Designing a nanobody against Mucilaginibacter TonB

The target is the energy transducer TonB from Mucilaginibacter, possibly a single domain of it. The binding site is built mainly from strands, with neighbouring loops and a short helical stretch. The binder is a nanobody (VHH) of 119 residues.

Target sequence: MKYLLIIICAFTYTSAKAQTDTLTAADTAVYIAVQQPVEFPGGPEKLKTTVAKMVRYPADAREKRIQGKVIVSFIVEKDGKLTHLKILQHLSDDTDAEALRVVGNLPKWKPGVQSGKVIRQEWTVAVPFYLGEFKMF

Starting nanobody: QVKLQESGGGLVQPGGSLRLSCASSVPLSSNVELGWYRQAPGKQRELVAGINSAGTTSYADSVKGRFTISRDDAKNTVFLQMNSLTTEDTAVYYCNALKERGFSYQIYWGQGTQVTVSS

This is the structural model for those sequences.
């Protein structure tokens, strides 16, 4: 498994790169594929409705008819907090900022589990901006 | 487990071309979005090009018109054709896959391939 090899190398490499950290490679590792992946509380449908309720379509983006999705990556920490938010797929400055706000205000996720241990796992959410959704008001 | 393996990197002179390939160990289906990212030394990883399951593409401004992303789902491969390369294109290039998991995506990264543009 690529991350297990990276954990072994990261232990020696993390000691050089992280300097004074005494954490093991497993403590700092970010997992990709695990036995039990992260999960939003209430499942995928609850995530969908939560994001939909939180999104505020920026006025300039609406006026310019900018449509699409913004993809935000993050790490689900061992306590379920989301950290290291990054835009993976941009749409516009205003929609990107709104997507970061939405994802940053999501409740804690259920963290991933590997070999009986809670782990840090990279994940993504798409935040949609489509004009038809506003008409459903 | 999904594994992504890049190939096609190397040393090239300015103005030259390279074609990067990324092979997936699992089928590229209608629920997988693909991308190429790059990371120059001391910089953060940035999106270069993306392609969704419908074939819609997107590109960073810095590469638009010079780079072309494509996918061959029958061969489980995504490509990046890079033309008119400059020294600013020097980076490690990573293949990326986003597999749909309901309203969110599980993200997968390749190990990266070095592209060096130098005279």
């Amino acid at each position: 498994m690529k991350y297990l090899l990276i954990i072994i190398c990261a232990f020696t490499y993390t000691s050089a790169k992280a300097q004074t950290d005494t954490l093991t490679a497993a403590d700092t590792a970010v997992y990709i594929a695990v036995q039990q992946p992260v999960e939003f509380p209430g499942g995928p449908e609850k995530l969908k409705t939560t994001v939909a309720k939180m999104v505020r379509y920026p006025a300039d983006a609406r006026e310019k008819r900018i449509q699409g999705k913004v993809i935000v990556s993050f790490i689900v920490e061992k306590d379920g907090k989301l950290t290291h938010l990054k835009i993976l797929q941009h749409l516009s400055d205003d929609t990107d900022a709104e997507a970061l706000r939405v994802v940053g205000n999501l409740p804690k996720w259920k963290p991933g589990v590997q070999s009986g241990k809670v782990i840090r796992q990279e994940w993504t959410v798409a935040v949609p901006f489509y004009l038809g959704e506003f008409k459903m008001f | 487990q999904v594994k992504l393996q890049e190939s096609g990197g190397g040393l090239v002179q300015p103005g030259g071309s390279l074609r990067l390939s990324c092979a997936s160990s699992v089928p590229l289906s209608s629920n997988v979005e693909l991308g190429w990212y790059r990371q120059a030394p001391g910089k953060q990883r940035e999106l270069v090009a993306g392609i969704n399951s419908a074939g819609t593409t997107s590109y960073a401004d810095s590469v638009k018109g010079r780079f072309t992303i494509s996918r061959d789902d029958a061969k489980n491969t995504v490509f990046l054709q890079m033309n008119s390369l400059t020294t600013e294109d020097t980076a490690v290039y990573y293949c990326n896959a986003l597999k749909e998991r309901g309203f969110s995506y599980q993200i997968y990264w390749g190990q990266g391939t070095q592209v060096t543009v130098s005279s």

Numbering runs sequentially along each chain and follows no antibody scheme. All structures and binding effects here are inferred by computation, not measured.

In the starting model, the nanobody's CDR3 loop lies along the target strand around Glu122, Trp123 and Thr124, where binder Tyr105 pairs its backbone with that of Thr124. Binder Glu33, in CDR1, forms a salt bridge with target Lys69, while framework residues Tyr37 and Trp109 reach target Leu88 and Glu122. Every substitution is in the nanobody, and each variant is made from and compared with the best design so far, called the current lead.

The variant p.Leu98Lys + p.Phe103Leu has far lower predicted affinity than the starting design. Originally, these CDR3 positions rest against the target, Leu98 on Ile71 and Phe103 on Lys48, but the variant cannot be placed reliably. A charge beside the nonpolar Ile71 and the loss of an aromatic ring are both plausible costs, which this pairing cannot separate.

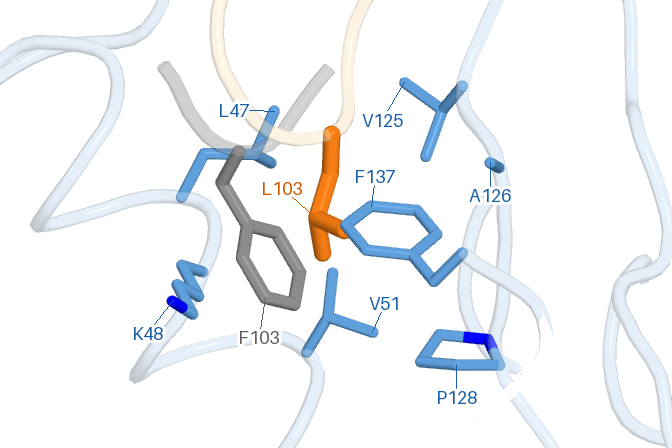
The substitution p.Phe103Leu near target Leu47, Lys48 and Val125, with the old side chain in gray, the new one in orange and target residues in blue. In every panel, a dashed line is a polar contact in that particular model; the text goes by what most predictions agree on, which may be fewer bonds.

With p.Gln106Pro + p.Ile107Pro, the modelled interaction gets much weaker. In the current lead, Gln106 hydrogen-bonds to the backbone of target Ile32 and leans on Trp123, while binder Ile107 covers target Glu122, Trp123 and Thr124. No dependable arrangement emerges for the variant. Proline lacks glutamine's hydrogen-bonding side chain, and consecutive prolines may also restrict the loop too severely.

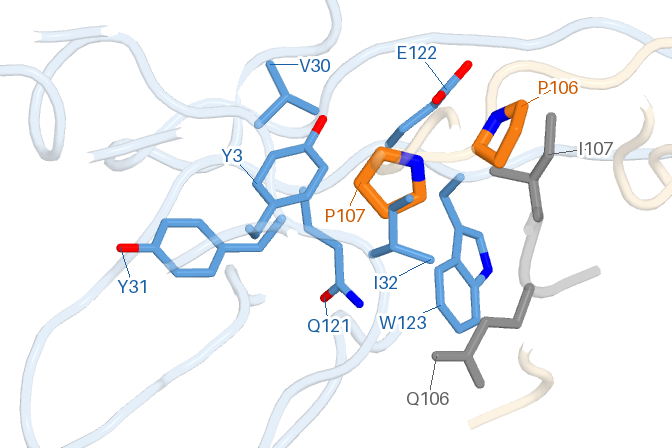
The variant p.Gln106Pro + p.Ile107Pro overlaid on the earlier pose, near target Ile32, Glu122 and Trp123.

The combination p.Ser30Asp + p.Ile107Pro outperforms the starting design in silico and becomes the current lead. Binder position 30, in CDR1, has no persistent target contact before or after, and Pro107 covers the same stretch of target strand as isoleucine did. The nanobody shifts, moving its Tyr108 from target Ile32 to Ala33. Proline may steady the loop while preserving its packing, although neither substitution can be credited alone. Its acceptance here casts suspicion on Pro106 in the previous variant.

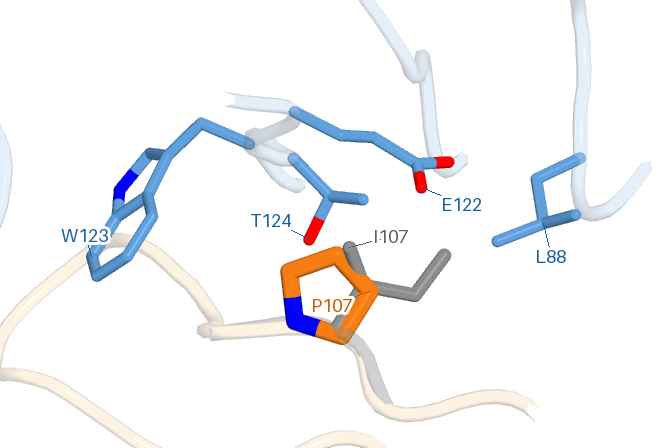
The substitution p.Ile107Pro beside target Leu88, Glu122, Trp123 and Thr124.

In CDR1, p.Ser29Asn + p.Asn31Leu gives a much poorer predicted binder. Neither position engages the target consistently in either design. Elsewhere, however, binder Tyr105 loses its hydrogen bond to target Lys69, and binder Tyr108 leaves target Ala33. This suggests an indirect effect, perhaps through the way CDR1 supports CDR3.

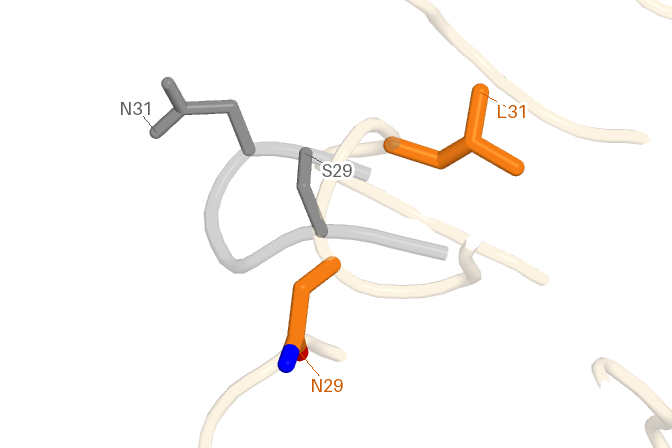
The substitutions p.Ser29Asn + p.Asn31Leu, with the old binder overlaid on the new pose and no target residue near enough to draw.

Predicted affinity is far lower for p.Phe103Ser + p.Pro107Lys. The current lead sets Phe103 against target Lys48 and Pro107 against the strand around target Trp123, whereas the variant has no trustworthy placement. Serine offers little of phenylalanine's surface, and lysine replaces a compact ring with a flexible, charged chain. Any attraction to target Glu122 is apparently too little to compensate.

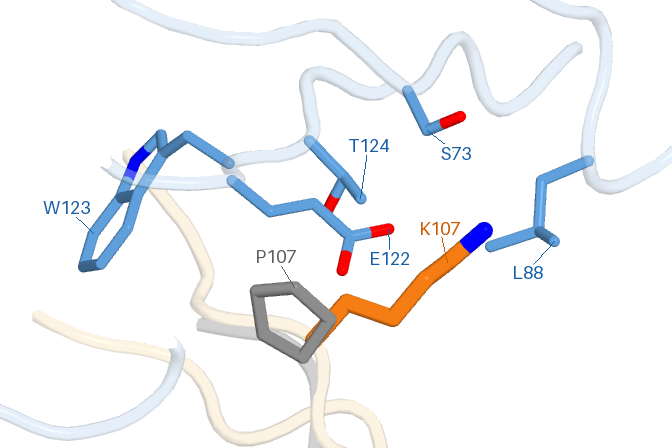
The substitution p.Pro107Lys overlaid on the earlier pose, near target Glu122, Trp123 and Thr124.

The variant p.Leu98Glu + p.Pro107Leu is greatly inferior by the score. Its position on TonB is uncertain, so nothing can be said of what replaces the packing of Leu98 on target Ile71 or of Pro107 on the target strand. Glutamate is costly to strip of water beside a hydrocarbon side chain, and leucine lifts proline's backbone restraint. Either could contribute.

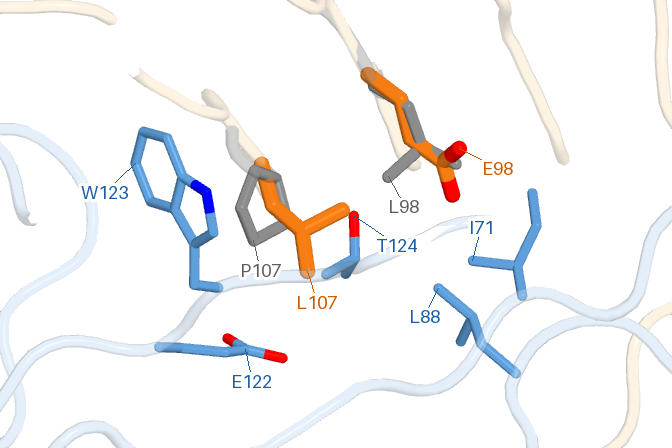
The variant p.Leu98Glu + p.Pro107Leu overlaid on the earlier pose, near target Ile71, Leu88 and Trp123.

The pair p.Ser104Val + p.Pro107Glu underperforms in silico by a wide margin. In the current lead, Ser104 hydrogen-bonds to target Trp123 and touches Val125, and binder Pro107 sits against target Glu122. The variant yields no convincing complex. Valine has no hydroxyl to offer, and the new glutamate may be repelled by the target's own.

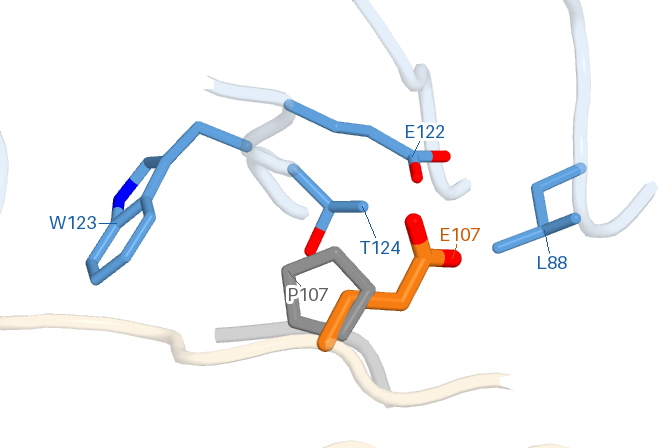
The substitution p.Pro107Glu overlaid on the earlier pose, beside target Glu122, Trp123 and Thr124.

In CDR2, p.Thr56Ser + p.Ser58Ile makes the modelled interaction stronger, and both substitutions are carried forward. Binder position 56 remains without a lasting contact, but Ile58 now lies against target Gln89, where serine had no stable partner, and the pose shifts. A larger nonpolar side chain can pack along the carbon portion of glutamine. That is a reasonable explanation, though Ile58 is not tested alone.

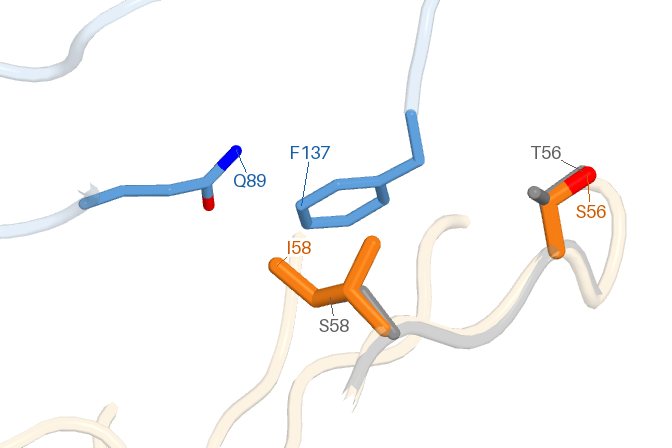
The substitutions p.Thr56Ser + p.Ser58Ile near target Gln89 and Phe137, with the old binder overlaid on the new pose.

The single substitution p.Glu100Asp gives a better predicted binder, which becomes the current lead. It shortens a CDR3 side chain by one carbon and keeps the charge. Neither residue holds a steady contact with TonB, so direct contacts do not explain the gain. The pose does shift, which may reflect a change in the loop's preferred shape.

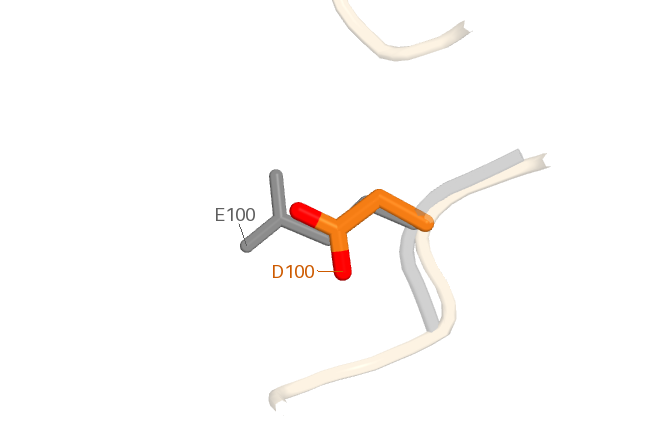
The substitution p.Glu100Asp, with no target residue near enough to draw.

Predicted affinity is about unchanged with p.Asn31Leu + p.Ala54Asp, so the current lead stays. These CDR1 and CDR2 positions make no regular target contact before or after. Binder Tyr37 gains a hydrogen bond to the backbone of target Leu88, and binder Tyr105 meets target Phe137, a reminder that extra contacts need not improve a design.

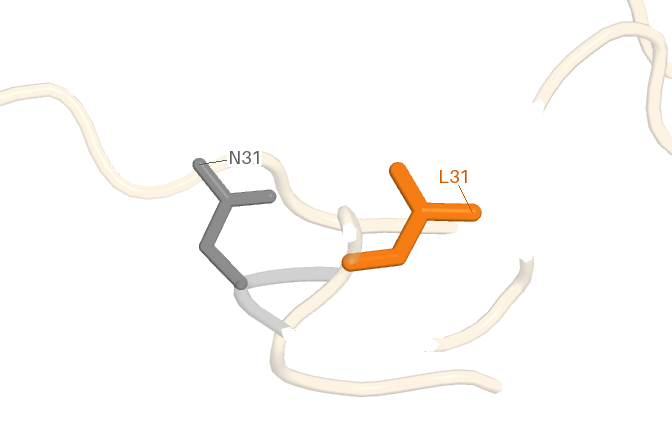
The substitution p.Asn31Leu, with no target residue within drawing range.

On its own, p.Ser29Asn performs about as well in silico as the current lead and is not kept. Neither serine nor asparagine settles against the target, and swapping small polar residues at such a position would be expected to matter little.

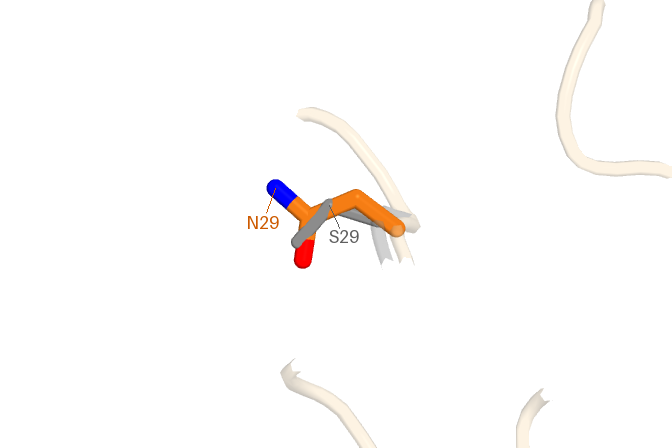
The substitution p.Ser29Asn, with the old binder overlaid on the new pose and no target residue close enough to show.

The variant p.Asn31Leu + p.Val32Thr is roughly equal by the score and is also left behind. Both CDR1 positions remain without stable target partners. Binder Tyr37 again gains its bond to the backbone of target Leu88, while the nanobody's framework Leu47 loses contact with target Gln89. Asn29 and Leu31 have now each been tolerated apart, so their earlier cost may depend on their combination or on the lead in which they were tried.

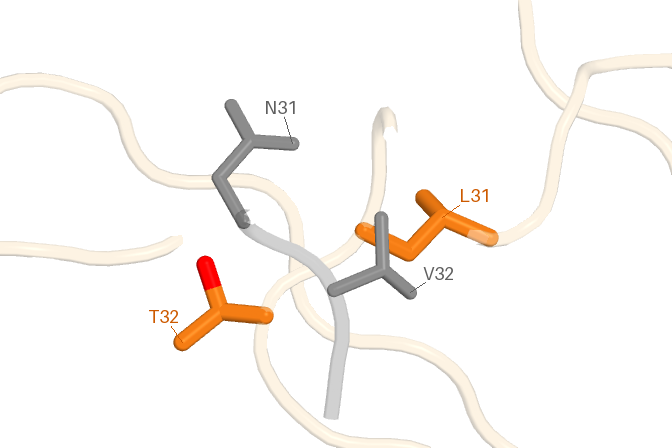
The substitutions p.Asn31Leu + p.Val32Thr, with the old binder overlaid on the new pose and no target residue near enough to draw.

The modelled interaction gets far weaker with p.Glu33Leu + p.Phe103Thr. In the current lead, Glu33 pairs with the positive charge of target Lys69, and binder Phe103 by now rests on both Pro44 and Lys48 of the target helix. The variant finds no reliable binding position. Leucine cannot form a salt bridge and threonine covers much less surface than a phenyl ring, but their shares of the loss are unknown.

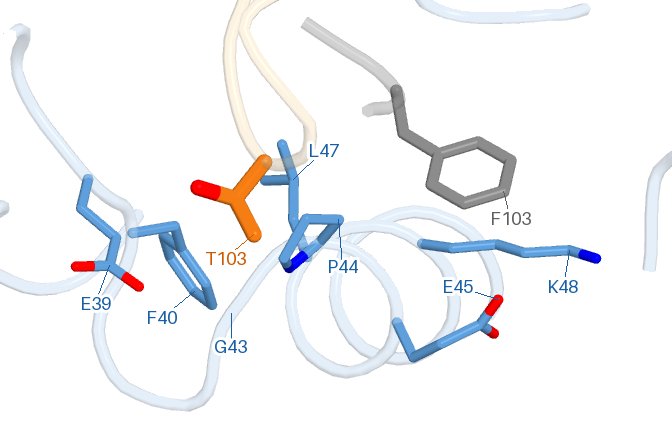
The substitution p.Phe103Thr overlaid on the earlier pose, near target Pro44, Leu47 and Lys48.

Combining p.Val32Ser + p.Gln106Pro produces a much poorer predicted binder. Binder Val32 has no steady target contact to lose, whereas Gln106 links the backbone of target Ile32 with Trp123. The variant's contacts cannot be read with confidence. Both variants containing Pro106 fare badly, which points to a need for glutamine's hydrogen bond or backbone freedom, although Ser32 could also disturb CDR1.

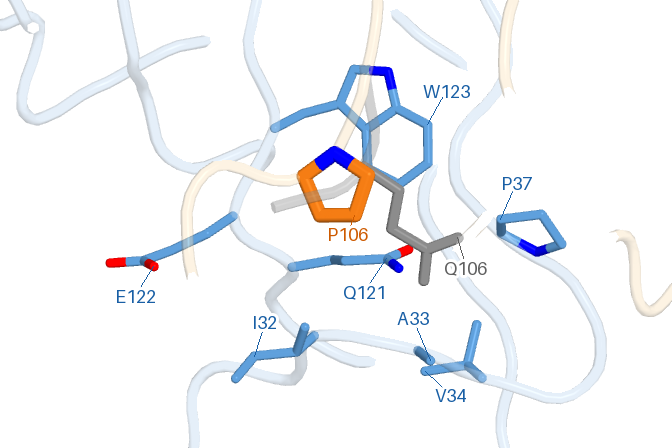
The substitution p.Gln106Pro among target Ile32, Ala33, Val34 and Trp123.

Tested alone, p.Phe103Leu gives far lower predicted affinity. Where phenylalanine lies on target Pro44 and Lys48, leucine moves to target Leu47, Val51 and Ala126 and forms a backbone hydrogen bond with Ala126. Binder Tyr105 also regains its bond to target Lys69. The new contacts look reasonable yet do not compensate, suggesting that the flat ring's fit against the helix matters more than hydrophobicity alone.

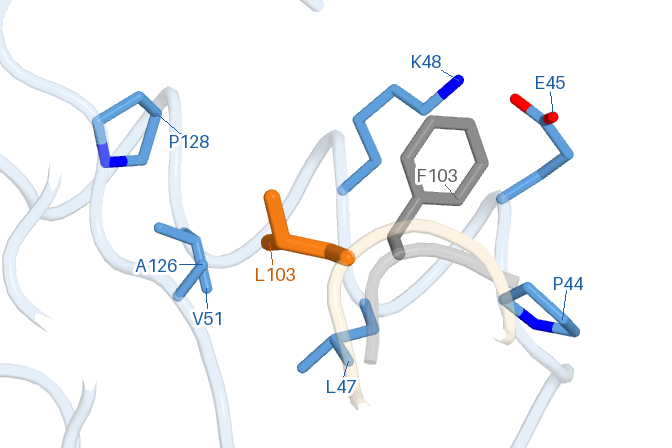
The substitution p.Phe103Leu among target Pro44, Leu47, Lys48, Val51 and Ala126.

The variant p.Phe103Trp + p.Pro107Ala heavily underperforms the current lead in silico. The nanobody adopts a different pose, with Trp103 on target Trp123 instead of the helix, and Ala107 on target Gln89 instead of the Glu122 to Thr124 stretch. Tryptophan may be too bulky for the original fit, or alanine may hold the loop less well than proline.

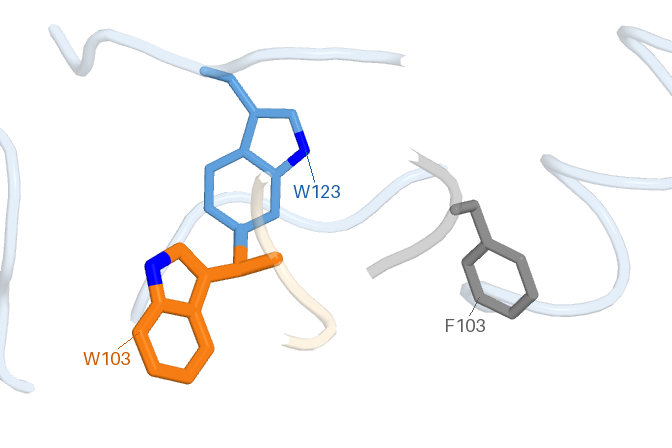
The substitution p.Phe103Trp beside target Trp123, with the old binder overlaid on the new pose.

With p.Pro107Tyr, the design is far inferior by the score. Proline's packing on target Glu122, Trp123 and Thr124 gives way to a complex too uncertain to interpret. Here the loss belongs to one substitution. Since both isoleucine and proline fit this position, tyrosine's bulk is a likely problem, possibly compounded by a looser backbone.

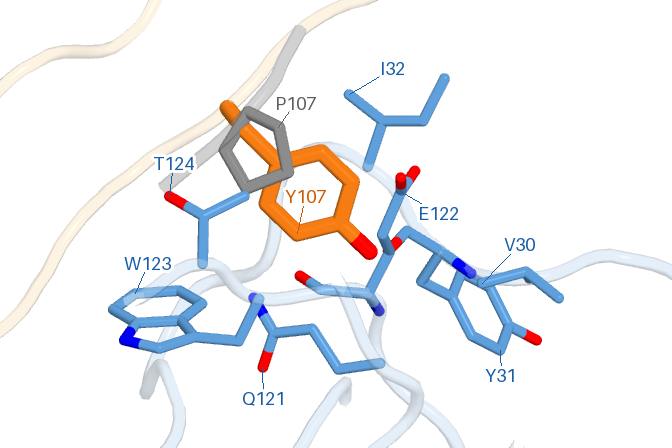
The substitution p.Pro107Tyr overlaid on the earlier pose, near target Ile32, Glu122, Trp123 and Thr124.

The best design overall carries p.Ser30Asp + p.Thr56Ser + p.Ser58Ile + p.Glu100Asp + p.Ile107Pro. Its predicted affinity is far higher than that of the starting nanobody, and its interface is modelled with confidence.

Final nanobody: QVKLQESGGGLVQPGGSLRLSCASSVPLSDNVELGWYRQAPGKQRELVAGINSAGSTIYADSVKGRFTISRDDAKNTVFLQMNSLTTEDTAVYYCNALKDRGFSYQPYWGQGTQVTVSS

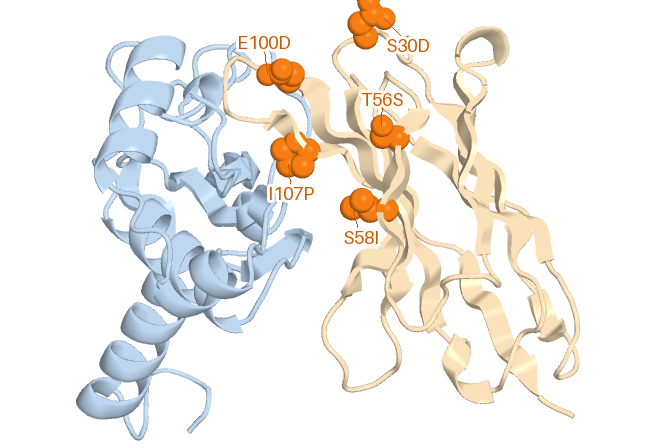
The whole final complex, with the target in pale blue, the binder in pale orange and side chains that differ from the start as orange spheres.

The predictions favor a binder whose CDR3 follows TonB's Glu122 to Thr124 strand. Binder Tyr105 pairs with the backbone of target Thr124, and binder Arg101, Ser104, Gln106 and Pro107 gather around target Trp123. The clearest preferences, each backed by a single substitution, are phenylalanine over leucine at 103 against the target helix, compact proline over tyrosine at 107, and aspartate over glutamate at 100, which seems to act indirectly.

Paired substitutions more tentatively favor hydrogen-bonding side chains at binder positions 104 and 106, an acid at 33 facing target Lys69, and nonpolar side chains at 98 and 58 against target Ile71 and Gln89. The nanobody's framework Tyr37, Leu47 and Trp109, never varied here, complete the interface around target Leu88, Gln89 and Glu122. The predictions disfavor designs with a charge at binder position 98 or 107, proline at 106, or any of the tested replacements for Phe103.